# Mutations in a minibinder against a Sulfuritalea hemerythrin domain

The target is a hemerythrin domain-containing protein from Sulfuritalea sp., or possibly one domain of it.

Target sequence: MDAQYRTGIDEIDAQHLEIEQVAKAVLDAVSAKDTWHSVHYLVVRLYELLRFHFAVEESLMRIISFPMSAEHKRVHDEILQTIEHMKVATLDPKGEAVGGRLAQEFSFLPHIVDHDRKLADFVVAFGGLTR

Starting binder sequence: SEEEELEEEYEELQEKKKNLEIKYERVKTEYNEAKKKYKENKGNEDYEYAIKLYKVELSIMRIFMEIFDNRLEEIEEELDEIRQ

Backbone model:
């Protein structure tokens, strides 16, 4: 993860790194034609990481009164819905269909980082940190 | 004036800090209660999730309280310099 996507909040930045690592592990497992159980397990883990991460961000947004909190939460809900569908899809033993869908769904990762960067910028302004 | 702007910022940060401290203590109480209930229902995923989230919330609030304290101290120093 590039420095331009760091929020400056260590806990959030650590969560982003772990999410990125697990997302890559999902794609690697699909590419290696690992068992559908292994792929499903990783997708479930990704879902749980994202759910917790979004709960943390939503708490932060409340703490700082982030003005775009409603839109940010709406994006969170859409991403979770997408990953929930992938949890179901990974019970399908047809690896190619699953792999193609997973690759398409992971296009949301840059979107997550872009929204979190906007939140990080607001956090700096809220705290009166470096400018 | 620069002094009036610094005094206004100082008062605003004190209010933000006070409000954050109140929220912090409330969340800390809820965190301690969640830990107690987890001991009574060991393995319950809902309490485990809540405890994990409360810890992160408390950690973030401590970061902001430290940020506010540092800026308040800076303003005090700047005001002292102006008022010499």
């Amino acid at each position: 993860m590039d420095a331009q996507y760091r929020t400056g909040i260590d806990e959030i930045d650590a969560q982003h790194l772990e999410i990125e690592q697990v997302a890559k592990a999902v794609l690697d497992a699909v590419s290696a034609k690992d068992t559908w159980h292994s792929v499903h397990y990783l997708v479930v883990r990704l879902y749980e990481l994202l759910r917790f991460h979004f709960a943390v961000e939503e708490s932060l947004m409340r703490i700082i009164s982030f003005p775009m909190s409603a839109e940010h939460k709406r994006v969170h809900d859409e991403i979770l819905q997408t990953i929930e569908h992938m949890k179901v899809a990974t019970l399908d033993p047809k690896g190619e269909a699953v792999g193609g869908r997973l690759a398409q769904e992971f296009s949301f990762l840059p979107h997550i980082v872009d929204h979190d960067r906007k939140l990080a910028d607001f956090v700096v302004a809220f705290g009166g940190l470096t400018r | 004036s620069e002094e009036e702007e610094l005094e206004e910022e100082y008062e605003e940060l004190q209010e933000k800090k006070k409000n954050l401290e109140i929220k912090y203590e409330r969340v800390k109480t809820e965190y301690n209660e969640a830990k107690k209930k987890y001991k009574e229902n060991k393995g319950n995923e809902d309490y485990e999730y809540a405890i994990k989230l409360y810890k992160v919330e408390l950690s973030i609030m401590r970061i902001f309280m430290e940020i506010f304290d540092n800026r308040l101290e800076e303003i005090e120093e700047e005001l002292d310099e102006i008022r010499q």

All structures and binding outcomes here are computed predictions, and none is an experimental measurement.

## 1. Lys16Arg

Lys16Arg, in the binder's first helix, leaves the modelled interaction about the same. Arginine keeps the positive charge and lies against target Phe126 as lysine does. A new hydrogen bond from binder Lys23 to the backbone of target Arg62 brings no evident gain. The starting design remains the reference, the best design so far and the basis for the next candidate.

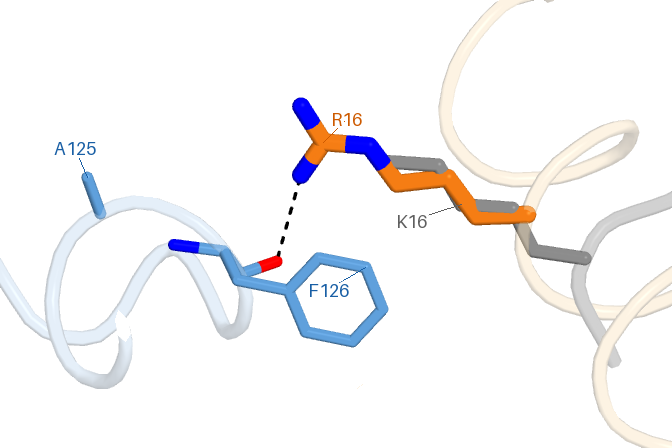
Lys16Arg near target Ala125 and Phe126, with the old side chain in gray, the new one in orange and target residues in blue. Dashes in these pictures mark polar contacts in a single prediction; the discussion ignores those that don't recur across predictions.

## 2. Leu20Ser

With Leu20Ser, also in the first helix, the modelled interaction gets much weaker, and no reliable binding pose emerges. Leucine only grazes target Ile63, so direct contacts do not explain the size of the loss. It may support the packing of the binder's own helices, which a small polar serine would do poorly. Leu20 stays.

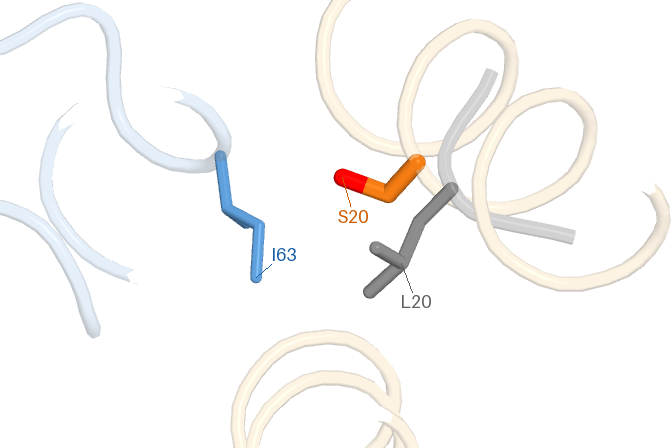
Leu20Ser beside target Ile63.

## 3. Phe64Val

Phe64Val, in the binder's second helix, is expected to hurt badly. Phenylalanine rests on a hydrophobic patch formed by target Leu60, Ile64, Val123 and Phe126, whereas the valine candidate cannot be placed with confidence. A short, branched side chain probably cannot span this patch and hold the pose. The mutation is discarded.

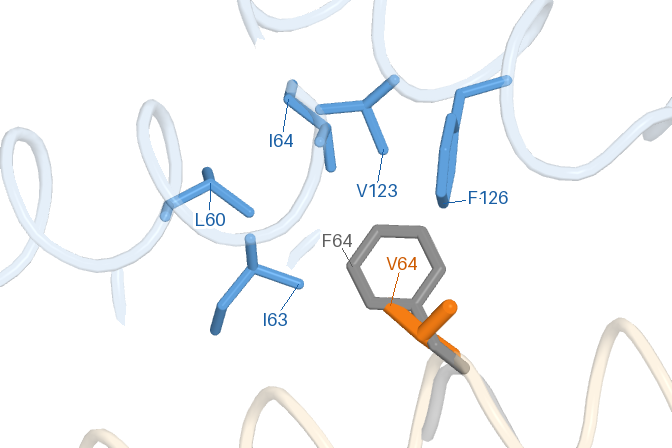
Phe64Val laid onto the earlier design's pose, with target Leu60, Ile63, Ile64, Val123 and Phe126.

## 4. Lys23Leu and Val56Ala

Lys23Leu in the first helix and Val56Ala in the second together come out far behind in the prediction, with no dependable pose. In the reference, Lys23 brushes target Arg62 and Ile63, while binder Val56 sits against target Glu11, Phe52 and Val56. One mutation removes a charge at the rim and the other trims a packing side chain, but this candidate cannot separate their effects. Neither is kept.

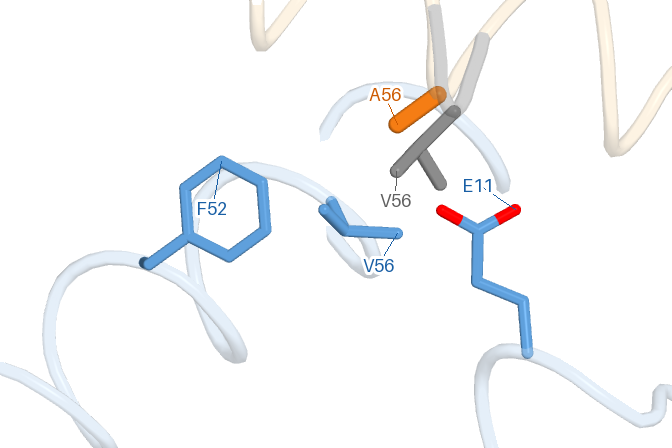
Val56Ala with target Glu11, Phe52 and Val56.

## 5. Glu57Asp and Phe64Leu

Combining Glu57Asp and Phe64Leu in the second helix makes little difference to predicted binding. Glu57 hydrogen-bonds to target Ser59 and forms a salt bridge with target Arg62, and Phe64 covers the hydrophobic patch. Neither smaller replacement keeps a steady contact, and the binder docks differently. The similar outcome therefore does not show that leucine can fill the ring's place in the original pose. The reference is unchanged.

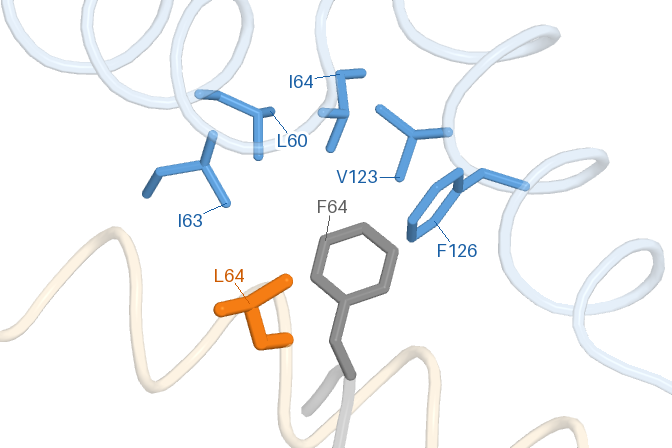
Phe64Leu with target Leu60, Ile63, Ile64, Val123 and Phe126.

## 6. Ile67Met

Ile67Met, further along the second helix, is expected to help. Methionine touches the same target residues as isoleucine, Gly127 and Leu129, and neighboring binder Phe68 now reaches Gly127 too. The flexible, unbranched side chain may settle more easily against the backbone that glycine leaves exposed. This candidate becomes the reference.

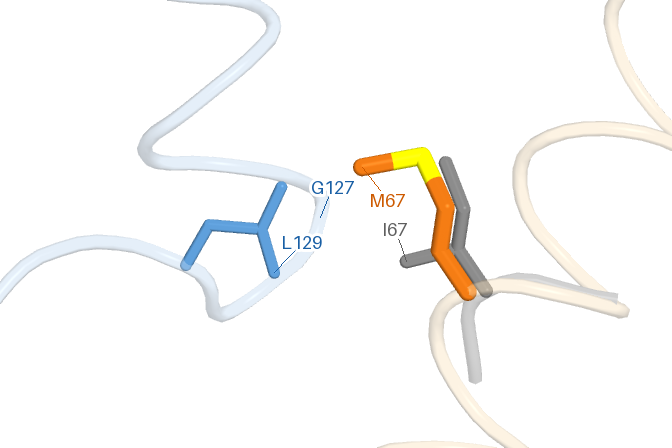
Ile67Met beside target Gly127 and Leu129.

## 7. Asp46Glu and Tyr49Phe

The modelled interaction gets stronger with Asp46Glu and Tyr49Phe, both earlier in the second helix. Aspartate has no lasting target contact, but the longer glutamate reaches a salt bridge with target Arg51. Phe49 keeps tyrosine's packing against target Arg51 and Phe52 and adds Ala55, perhaps because a ring without a hydroxyl suits that nonpolar surface. Either mutation could account for the gain, and both are carried forward.

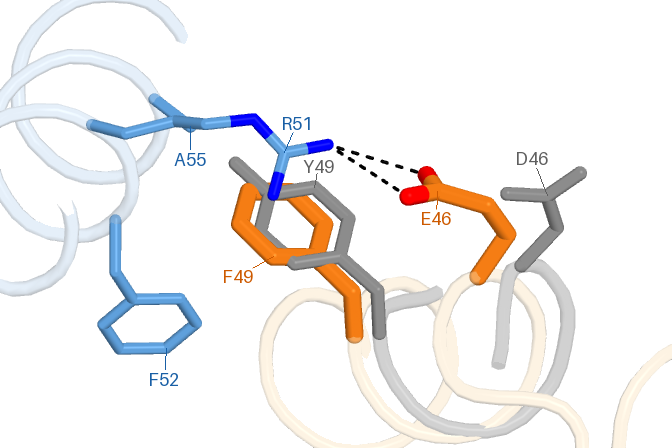
Tyr49Phe and Asp46Glu with target Arg51, Phe52 and Ala55.

## 8. Lys52Arg and Ile63Gln

The second-helix pair Lys52Arg and Ile63Gln comes out ahead in the prediction. Arg52 lies on target Phe52 just as lysine does. Binder Ile63 only skims target Ile9, whereas glutamine packs against Ile9 and Asp10 and hydrogen-bonds to the Asp10 backbone. Binder Phe64 also gains contact with Ile9. The neutral amide appears well suited to this polar edge, although its effect is not isolated. Both mutations enter the reference.

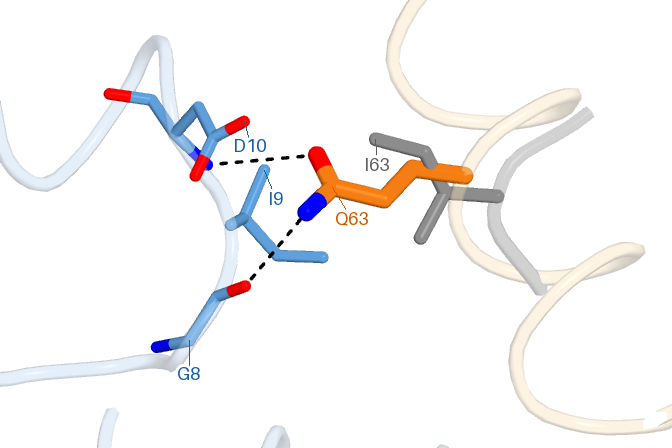
Ile63Gln beside target Gly8, Ile9 and Asp10.

## 9. Phe49Gly and Gln63Glu

Phe49Gly with Gln63Glu, both in the second helix, is expected to hurt. Glycine gives up the ring's packing on target Arg51, Phe52 and Ala55, and it generally destabilizes helices. Glu63 retains glutamine's contacts, including the backbone hydrogen bond, but brings a negative charge close to target Asp10. Binder Met67 also loses target Gly127. Lost packing and repulsion are both plausible causes, and the pair is dropped.

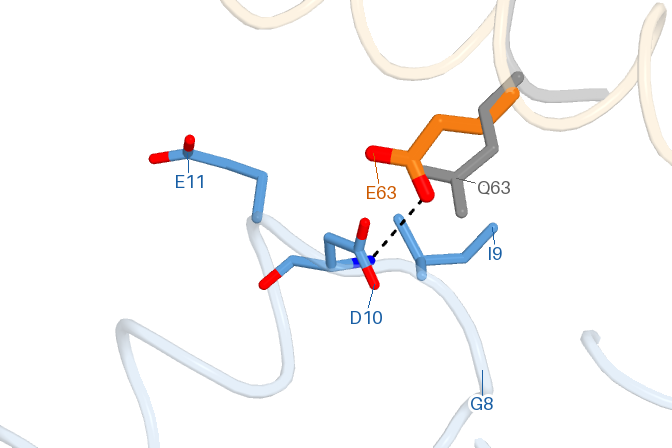
Gln63Glu with target Gly8, Ile9, Asp10 and Glu11.

## 10. Val56Asp and Glu57Leu

When Val56Asp and Glu57Leu are made midway along the second helix, the modelled interaction gets weaker. Asp56 still touches target Glu11 and Phe52 and hydrogen-bonds to Gln15, but it loses target Val56 and sets its charge beside that of Glu11. Leu57 touches target Ser59 without glutamate's hydrogen bond.

Binder Ser59, Ile60 and Gln63 gain contacts with target Glu11, while Gln63 loses target Ile9 and Phe64 loses target Ile63 and Gly127. The new contacts apparently fail to offset the repulsion and lost interactions, and the reference stands.

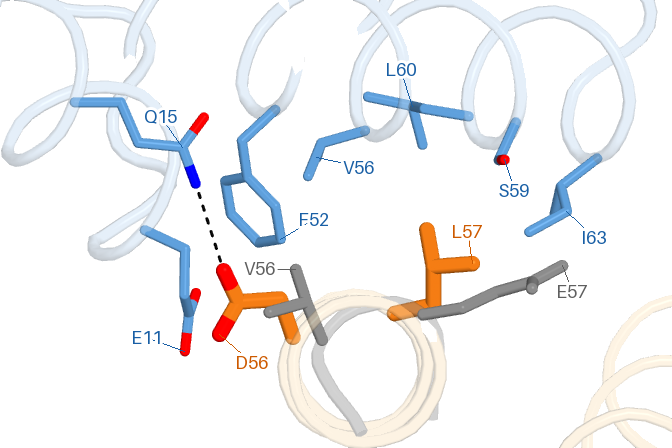
Val56Asp and Glu57Leu with target Glu11, Gln15, Phe52, Val56, Ser59, Leu60 and Ile63.

## 11. Leu53Phe and Ile60Leu

Leu53Phe and Ile60Leu, both in the second helix, come out far behind in the prediction. Leu53 fits against target Phe52, Ala55 and Val56, while the larger ring trades Phe52 for Ser59. Ile60 packs against target Ile9 and Ile12, but leucine makes only glancing contacts. Binder Gln63 and Phe64 both lose target Ile9, and the hydrogen bond to the Asp10 backbone disappears. Both mutations preserve hydrophobicity, so shape is the likely problem. Neither is retained.

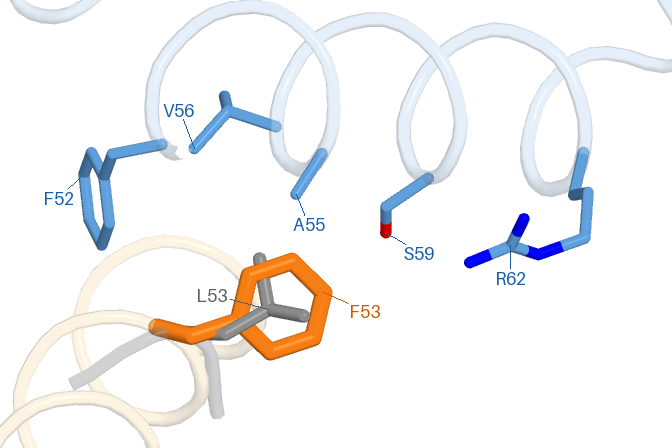
Leu53Phe with target Phe52, Ala55, Val56, Ser59 and Arg62.

## 12. Arg52Lys and Glu57Asp

Predicted binding holds roughly level with Arg52Lys and Glu57Asp in the second helix. Lysine keeps the contact with target Phe52, and aspartate keeps the hydrogen bond to target Ser59 with less packing. Binder Phe64 loses target Ile63. The tolerated return to lysine suggests that Gln63 supplied most of the gain in candidate 8. The reference keeps Arg52 and Glu57.

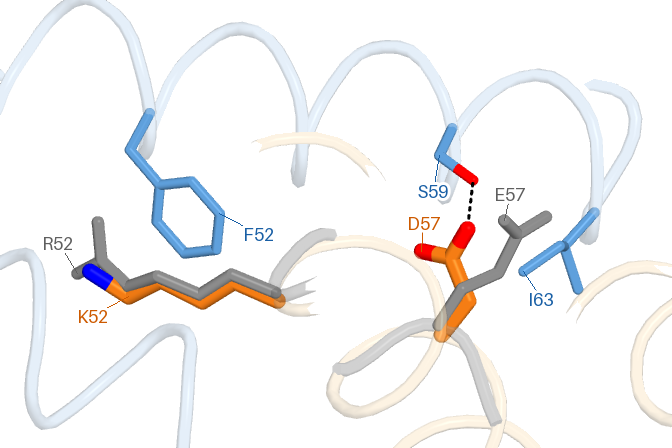
Glu57Asp and Arg52Lys with target Phe52, Ser59 and Ile63.

## 13. Lys16Val and Leu53Trp

Lys16Val in the first helix, together with Leu53Trp in the second, makes the modelled interaction much weaker. In the current reference, Lys16 packs against target Phe126 and hydrogen-bonds to its backbone, whereas valine touches Leu129 instead. Trp53 keeps leucine's partners and adds target Ser59, but the pose shifts. Binder Met67 gains target Val124, while Phe49 loses target Arg51 and Ala55 and Phe64 loses target Ile63. The bulky indole may displace the helix, though the lost lysine could also matter. The candidate is set aside.

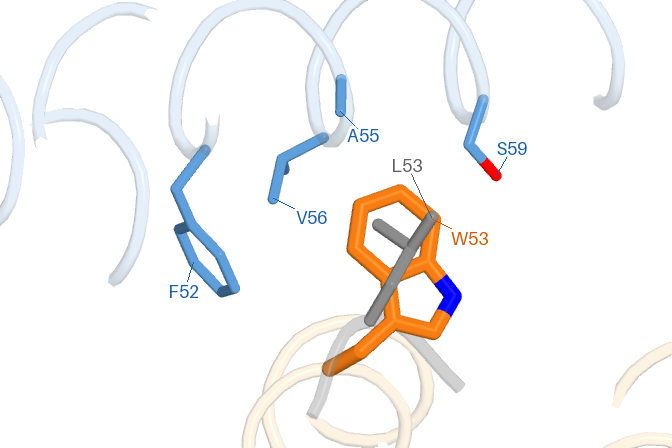
Leu53Trp with target Phe52, Ala55, Val56 and Ser59.

## 14. Leu53Val and Glu57Arg

Leu53Val and Glu57Arg, one turn apart in the second helix, come out behind in the prediction. The shorter valine keeps target Phe52 and Ala55 but no longer reaches target Val56. Arg57 preserves the contacts with target Ser59 while placing a positive charge near target Arg62. Thinner packing, repulsion or both may outweigh a contact that binder Met67 regains with target Leu129. The reference stays as it is.

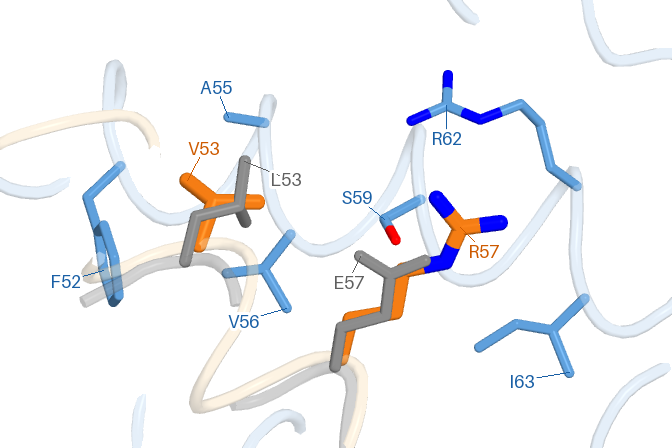
Leu53Val and Glu57Arg with target Phe52, Ala55, Val56, Ser59, Arg62 and Ile63.

## 15. Glu9Asp

Glu9Asp, early in the first helix, is expected to be about neutral. Glutamate has only a marginal contact with target Gly128, and the shorter aspartate has no steady one. The position seems peripheral to the interface, and Glu9 is retained.

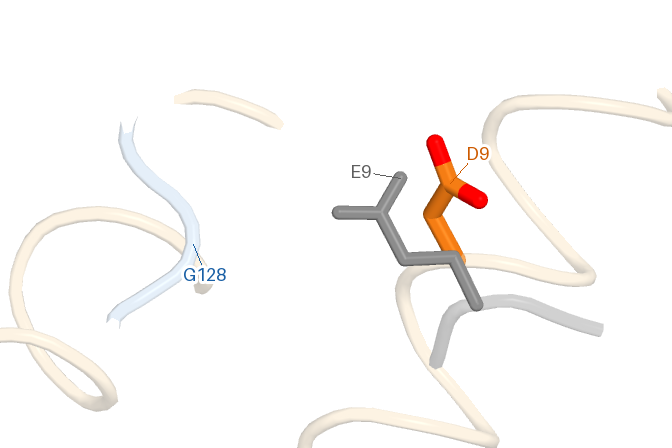
Glu9Asp near target Gly128.

## 16. Val56Ala

With Val56Ala alone in the second helix, the modelled interaction is essentially unchanged. Alanine keeps target Glu11 and Val56 but loses Phe52, while binder Met67 picks up target Leu129. This tolerance points toward Lys23Leu as the cause of the loss in candidate 4, although the mutations adopted since then could be cushioning the alanine. The reference keeps valine.

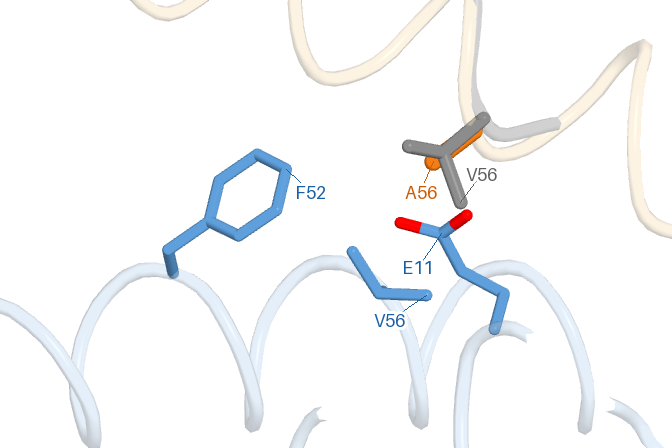
Val56Ala with target Glu11, Phe52 and Val56.

## 17. Phe49Val and Glu57Tyr

Phe49Val and Glu57Tyr in the second helix are expected to hurt severely. Valine holds none of the ring's contacts with target Arg51, Phe52 and Ala55, and tyrosine leans on target Ser59 without a hydrogen bond. Binder Leu53 loses target Val56, although Met67 gains target Leu129. As in candidate 9, removing the ring at position 49 accompanies a loss, but a second mutation again clouds the cause. Neither mutation is adopted.

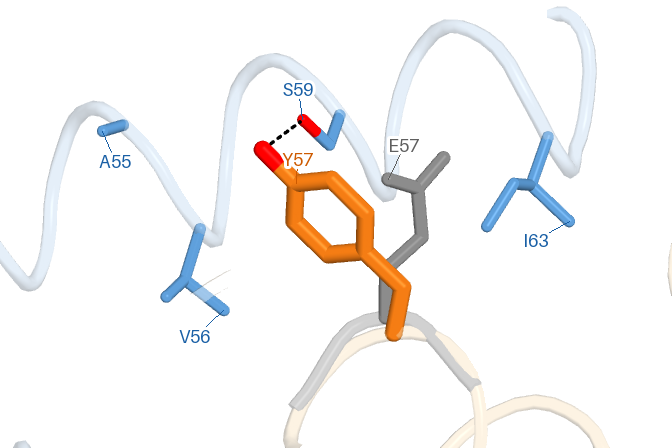
Glu57Tyr with target Ala55, Val56, Ser59 and Ile63.

## The final design

The best design is candidate 8, which carries Asp46Glu, Tyr49Phe, Lys52Arg, Ile63Gln and Ile67Met. It comes out far ahead of the starting design in the prediction, and its interface is modelled with confidence.

Final binder sequence: SEEEELEEEYEELQEKKKNLEIKYERVKTEYNEAKKKYKENKGNEEYEFAIRLYKVELSIMRQFMEMFDNRLEEIEEELDEIRQ

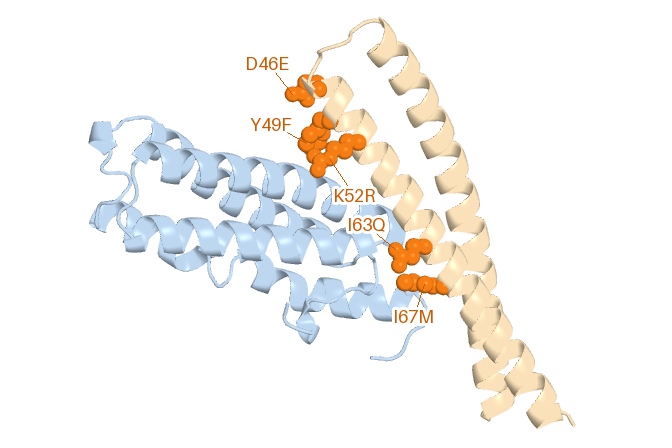
The final complex, with the target in pale blue, the binder in pale orange and side chains that differ from the start as orange spheres.

## What the predictions favor against this target

The predictions favor a well-fitted hydrophobic face on the binder's second helix. Phe64 covers the patch around target Leu60, Ile64, Val123 and Phe126, with Met67 and Phe68 beside it at target Gly127. Phe49 and Leu53 cover the region around target Phe52 and Ala55, and Ile60 meets target Ile9 and Ile12. Position 56 accepts valine or, in the improved design, alanine.

At the edges, the predictions favor neutral Gln63 against the backbone of target Asp10, an acidic residue at 57 that hydrogen-bonds to target Ser59, and lysine or arginine at 16 and 52. Leu20 and Lys23 in the first helix are best preserved. Glu46 can pair with target Arg51, though that salt bridge is not a steady feature of the final model.

The predictions disfavor small residues at 49, serine at 20, valine at 64, and either aromatic bulk or a shorter side chain at 53. They also argue against negative charge near target Asp10 and Glu11 and positive charge near target Arg62. Apart from those at positions 20 and 64, these cautions rest on paired mutations and are less certain.